Varying a minibinder against an ArsR family regulator

A tryptophan stands out from one helix of the target, an ArsR family transcriptional regulator from Promicromonosporaceae. It shares the site with a histidine, a proline, a tyrosine and side chains of both charges. Nothing here is measured in a lab: both the structures and the outcomes are computed.

Target sequence: MTTSPDDFRLTPEAVKVLAHPLRSRLLGTLRRGGPATATSLATTLSTNSGATSYHLRKLESVGLVTDTGEGTGKQRLWRAATSSHSWAPSELSADEDAATALSWLQRDYLRLFSTEFGHWLDVAEAWPSEWQDAAGLGDTWLSLNAVQLVALRADLDQLFERYETAGGGPGAVRVAVWQAAFPLEMDDIPGADNDAGTDDDPDSKDGPDTGTDAEDQP

Starting minibinder, 91 residues: GKKRIRGHLKVHKIWFEDDIEMIDVLGLNGEFDKEARAANIKMTALLKIIVEKGRKMTNEEILDILNEIEPMVEKYTPQYLSFFKEFKALV

Structure prediction before any mutation:
């Protein structure tokens, strides 16, 4: 799902490169902070500029970052090539390494959400009450088939686009919005022996297909 | 379960191989860099044992290999340590 026309659709090659702790954080830092040198990024991520430069070149090789051409001397000024990226698991599933990389990347995003929202919970008491009430966590349960879930996700993307253009103004701050939608009764796999549109690949190393290969959370 | 264990095997092996390439591309040849390169080769070889024989290994046998790898991760590739510990916790 994309929320922006400036979106990078992950290829098998790109997801394999991105699924690395430092490269994932480099891309995120460039998207949040804008163009930066390898030296500046190394300081931000508490690593060295040689390693950072190497990883930026790996990201460049698959189109996720680019040299702005605005660097000085021997220092390249790097930027994220796009403002967001997206994927469809079915486009990556034929390449086992890409599917594995995507699985790791999605779990890394779960760590990131837990860390960032946890930090908000730690500091929220110091914020004005209007912000404490506006921010939050919620869930809702819906009865949907897959077609309806696709439609819901598309409607949410349109909603985010409207606020991207209509937002801002006095007192605006950057707000993270996270969403995840997934079946609750994960043992109740539709069609039981369904070959029509499930990504149920037994080549994912002989585990029984419970539909929960990304689900390890107690 | 075992699917997540295999996923961790694949990503860590790729990261160790990636570090070997990085040392070579950057032209690093200090004593620590030579030791790090050798450690990444050894860690890759140890993970490969699990890839090839893991269906016939007990969790304890897999953990024994991971415990042999962990000190090398801590010393030479500490950026991976927290993810490696997450991997061990699944076993």

The binder meets the target through its first and fourth helices. Each candidate mutates the running best, initially this starting design, and is compared with it.

Q: Does K3F improve predicted binding?

A: No, it is neither better nor worse. In the first helix, K3 has no steady contact, while phenylalanine rests against target T100 and S103. The pose shifts and binder K10 and V25 lose packing, which may cancel the gain. The starting design stays.

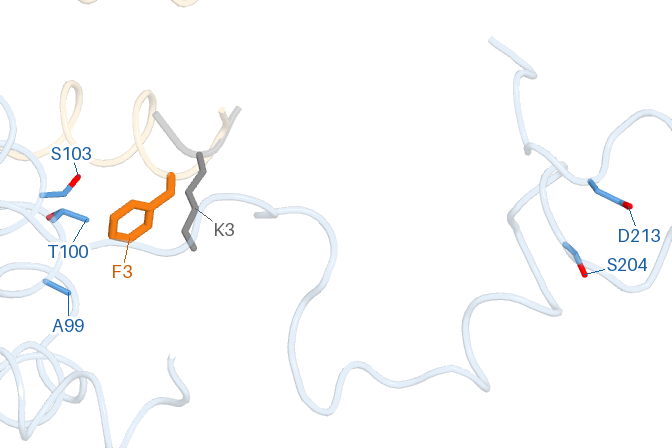
K3F, with the old side chain gray, the new one orange and target residues, including T100 and S103, blue. Throughout, dashed lines are the polar contacts of just the one model drawn; a bond that most other predictions lack is treated as absent in the text.

Q: Is L9A expected to enhance or reduce affinity?

A: It is expected to enhance it, and becomes the running best. Neither side chain at this first-helix position steadily touches the target, so the effect seems indirect. In the shifted pose, binder V11 reaches target T100 and binder D18 gains a backbone hydrogen bond with target Y54, though some other packing is lost.

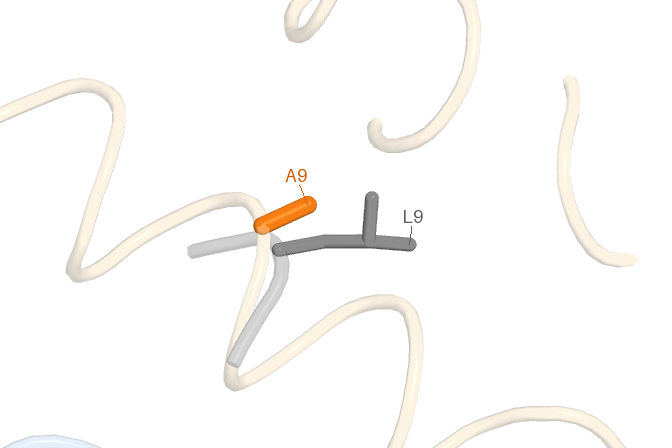
L9A, with no target residue close enough to draw.

Q: How does E21I fare in predicted binding?

A: Binding is severely impaired. In the first helix, E21 hydrogen-bonds to target Y54 and forms a salt bridge with target K58. Isoleucine can do neither, which may be why the candidate cannot be placed reliably.

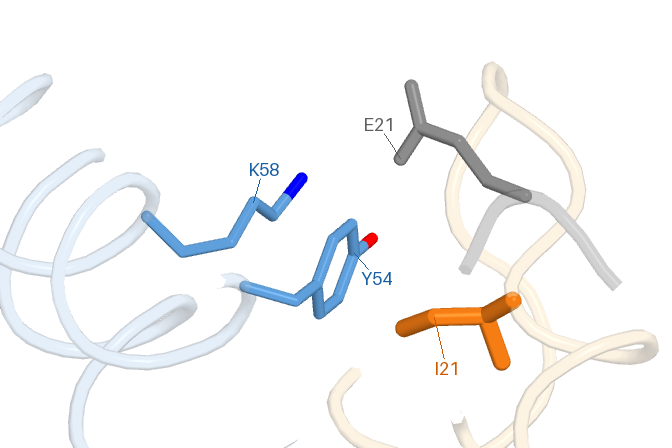
E21I laid onto the earlier pose, beside target Y54 and K58.

Q: Is K10R+M22E+A45E an improvement in modelled binding?

A: No, a regression. Binder R10 pairs with target E96 and D97, where lysine paired with D97, and position 45 in the second helix still has no steady contact. Binder E22 keeps methionine's place against target A51 and Y54. A charge on that nonpolar patch may be costly, but the mutations are not separated.

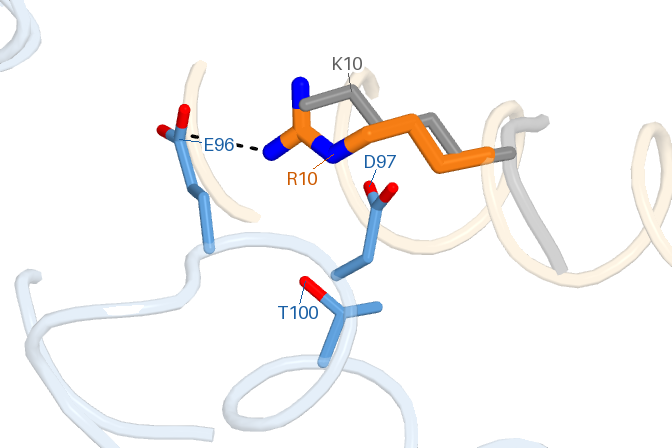
K10R beside target E96, D97 and T100.

Q: Should we expect L26F to raise or lower affinity?

A: It is expected to lower it. In the first helix, L26 sits against target G50, and phenylalanine also reaches target Y54. The added contact does not explain the loss, though the rigid ring may fit less comfortably.

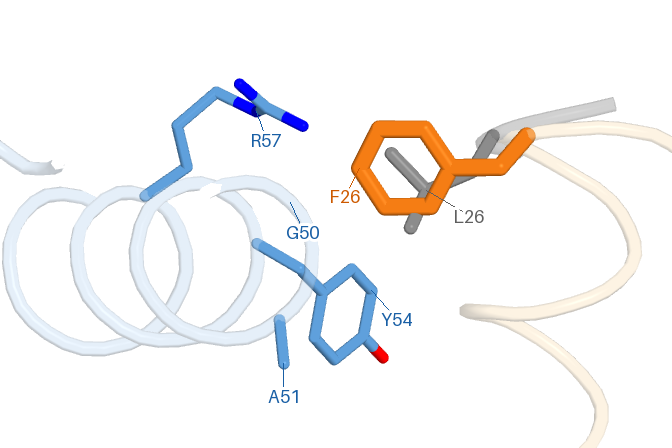
L26F beside target G50, A51, Y54 and R57.

Q: What is the predicted outcome of E86G?

A: Impaired binding. The fourth helix loses its salt bridge to target R111, and the pose shifts. Glycine also tends to loosen helices, which could add to the cost.

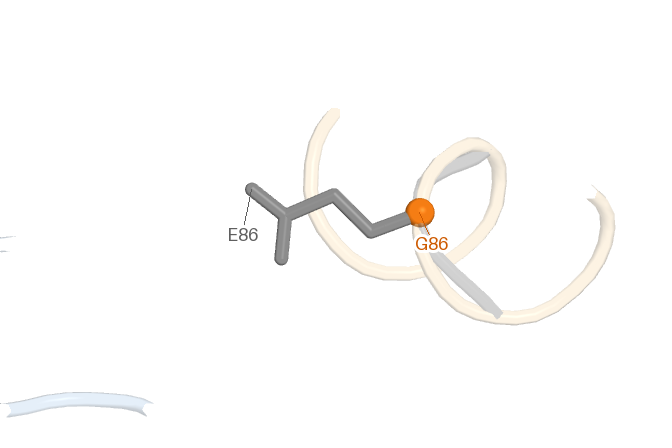
E86G, with the old binder laid onto the new pose and no target residue close enough to draw.

Q: Does W15Y improve computed binding?

A: No, it is a large regression. In the first helix, W15 nestles against target H20, P21 and W104 and hydrogen-bonds to the backbone of target A19. Tyrosine keeps the packing partners but bonds to W104 instead. The pose shifts, and binder D18 loses its bonds to target Y54 and K58. The indole's backbone bond probably helps align the helix.

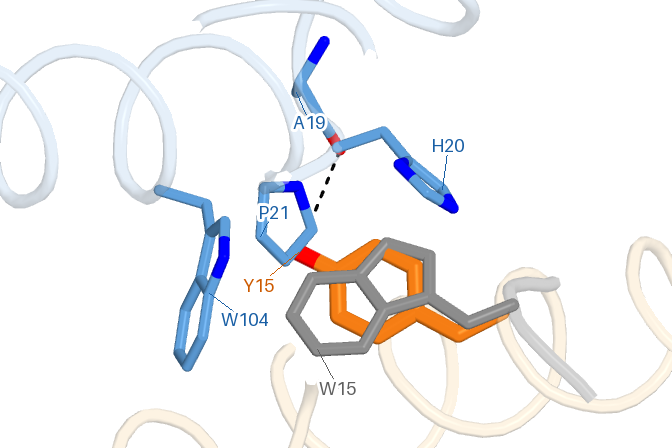
W15Y beside target A19, H20, P21 and W104.

Q: Is R6H expected to enhance or reduce affinity?

A: Neither is expected. Both side chains at this first-helix position lack a steady target contact. The pose shifts and binder V11 and D18 give up contacts without evident cost. The L9A design remains the running best.

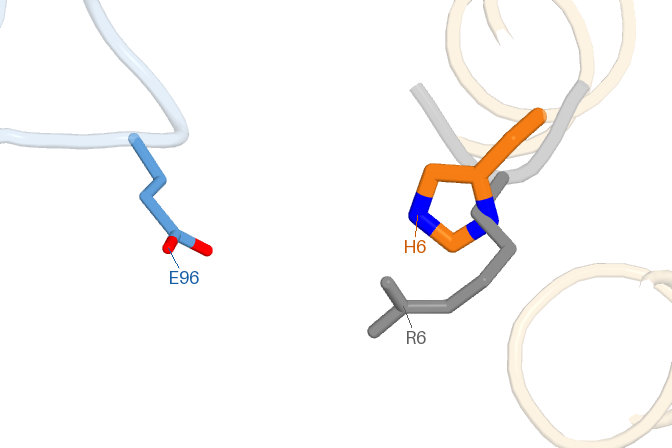
R6H near target E96.

Q: How does V11A+W15R+E86D fare?

A: Predicted binding is severely impaired, and no reliable pose emerges. The mutations shrink the valine touching target T100, replace the indole bonded to target A19 and shorten the acid paired with target R111. Given W15Y, losing tryptophan is a likely cause, though it is not isolated here.

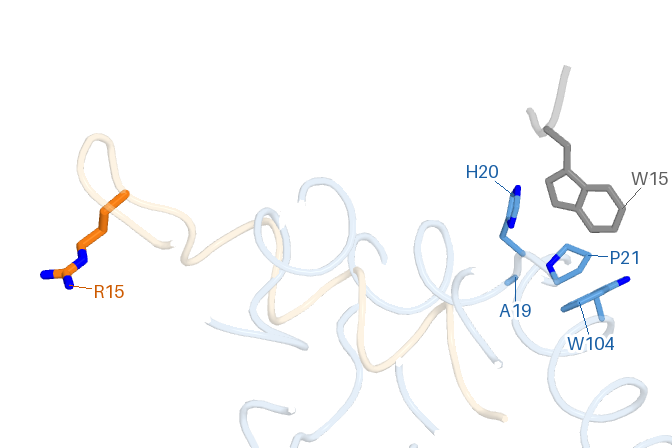
W15R laid onto the earlier pose, beside target A19, H20, P21 and W104.

Q: Is Y80D an improvement in predicted binding?

A: No, a regression. From the fourth helix, Y80 covers target H20 and P21 and hydrogen-bonds to the histidine. Aspartate only grazes P21, and in the shifted pose binder D18 loses bonds to target Y54 and K58. New contacts from binder K2 and K3 to target D203 apparently fail to compensate.

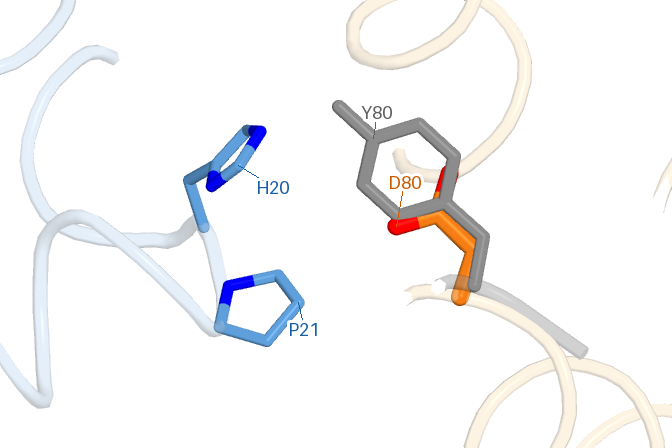
Y80D beside target H20 and P21.

Q: Should F83S be expected to raise or lower affinity?

A: Neither, by prediction, so it is not kept. In the fourth helix, F83 lies against target P21, W104 and R111. Serine trades that packing for a hydrogen bond to W104 as the pose shifts, suggesting the ring is dispensable.

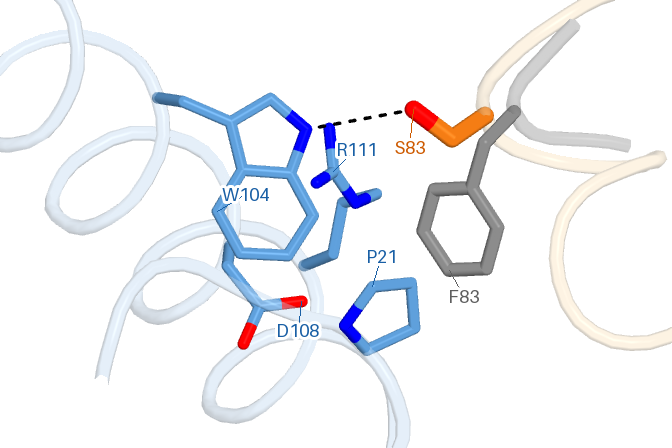
F83S beside target P21, W104, D108 and R111.

Q: What is the modelled outcome of E21D+M22E+V91I?

A: Impaired binding. The shorter binder D21 still bonds to target Y54 but loses target K58, while binder E22 again puts charge against target A51 and Y54. Binder K10 also loses its salt bridge, and loop position 91 has no steady contact before or after. Either acidic mutation could be responsible.

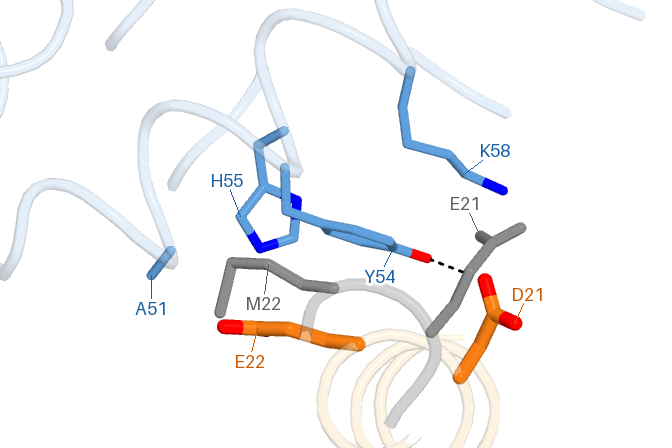
E21D and M22E beside target A51, Y54, H55 and K58.

Q: Does M22Y+L26T+E86Y improve predicted binding?

A: No, it is a large regression, with no dependable pose. The original side chains cover target G50, A51 and Y54 and pair with target R111. Disturbing both ends of the interface may be too much, but the blame cannot be divided.

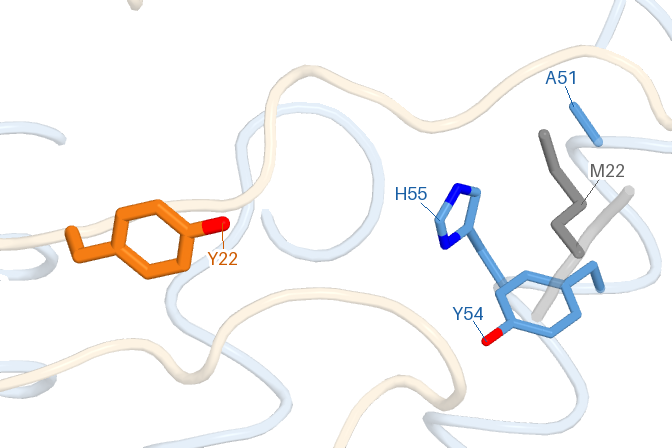
M22Y laid onto the earlier pose, beside target A51, Y54 and H55.

Q: Is K10S expected to enhance or reduce affinity?

A: It is expected to enhance it, making L9A+K10S the running best. Serine replaces the salt bridge to target D97 with a hydrogen bond. Binder R6 now pairs with D97, while binder K3 and H8 touch target E96 and T100 respectively. The small side chain may make room for its neighbours.

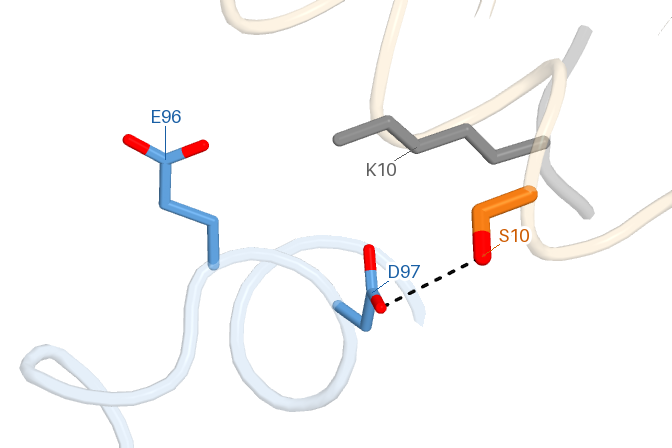
K10S beside target E96 and D97.

Q: How does D18S fare in computed binding?

A: Binding is impaired. In the first helix, D18 forms salt bridges with target R23 and K58. Serine hydrogen-bonds to target R23 and Y54 but carries no charge, which probably matters between these basic residues. Binder K3 and H8 also lose their packing.

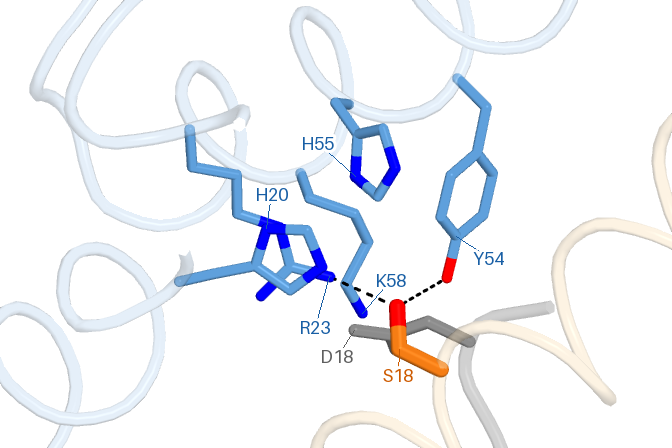
D18S beside target R23, Y54 and K58.

Q: Is G7D+D18S+F83L an improvement in modelled binding?

A: No, a regression. Binder D7 settles against target T100, which glycine only brushed. However, binder S18 keeps just a hydrogen bond to target R23, and binder L83 touches only target P21. The result is consistent with the cost of D18S alone.

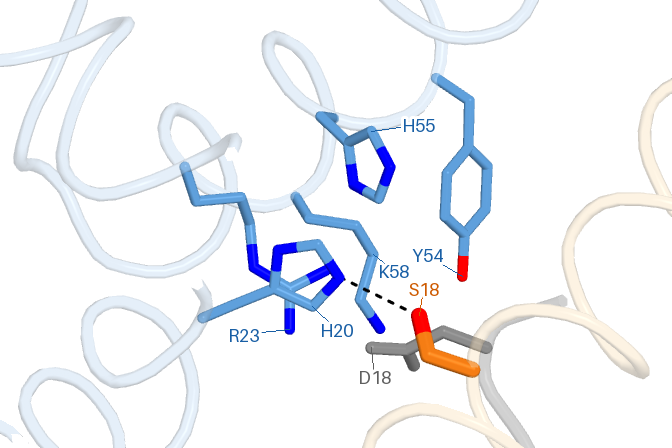
D18S in the combined candidate, beside target R23, Y54 and K58.

Q: Is S10K+I14W+F83L expected to raise or lower affinity?

A: It is expected to raise it, and becomes the running best. Where binder I14 had no steady contact, tryptophan spreads from the first helix across target D97, T100 and A101. The restored K10 pairs with target E96 and D97, and binder L83 keeps target P21. As the pose shifts, binder V11 meets target W104, while binder K3, R6 and H8 lose their contacts. The new indole plausibly helps, but no candidate tests it alone.

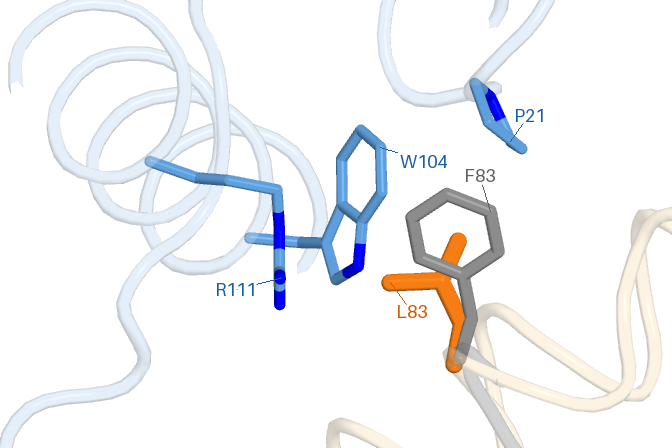
F83L, with the old binder laid onto the new pose, beside target P21, W104 and R111.

The overall best design is L9A+I14W+F83L, with position 10 back to lysine. It ranks far above the start, and its interface is predicted with confidence.

Final sequence: GKKRIRGHAKVHKWWFEDDIEMIDVLGLNGEFDKEARAANIKMTALLKIIVEKGRKMTNEEILDILNEIEPMVEKYTPQYLSLFKEFKALV

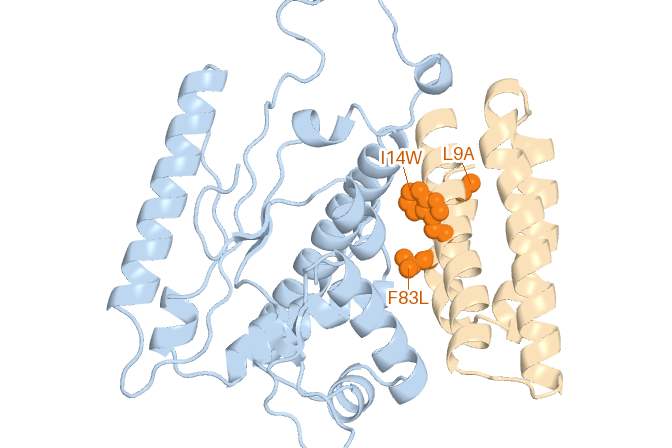
The final complex, with the target pale blue, the binder pale orange and side chains that differ from the start as orange spheres.

For this target, the predictions favor a first helix with tryptophan at 15, bonded to the target's A19 backbone, and acids at 18 and 21 facing target R23, Y54 and K58. Binder L26 is preferred to phenylalanine, and M22 looks worth keeping, although it changes only alongside other mutations. On the fourth helix, they favor Y80 against target H20 and P21, and E86 opposite target R111.

There is more freedom at binder position 10, where lysine or serine can engage target D97, and at 83, which tolerates smaller side chains. Alanine at 9 is favored, and tryptophan at 14 belongs to the best combination. The predictions argue against replacing binder W15, even with tyrosine, removing the charge at 18, 21 or 86, or putting an acid at 80 and probably at 22.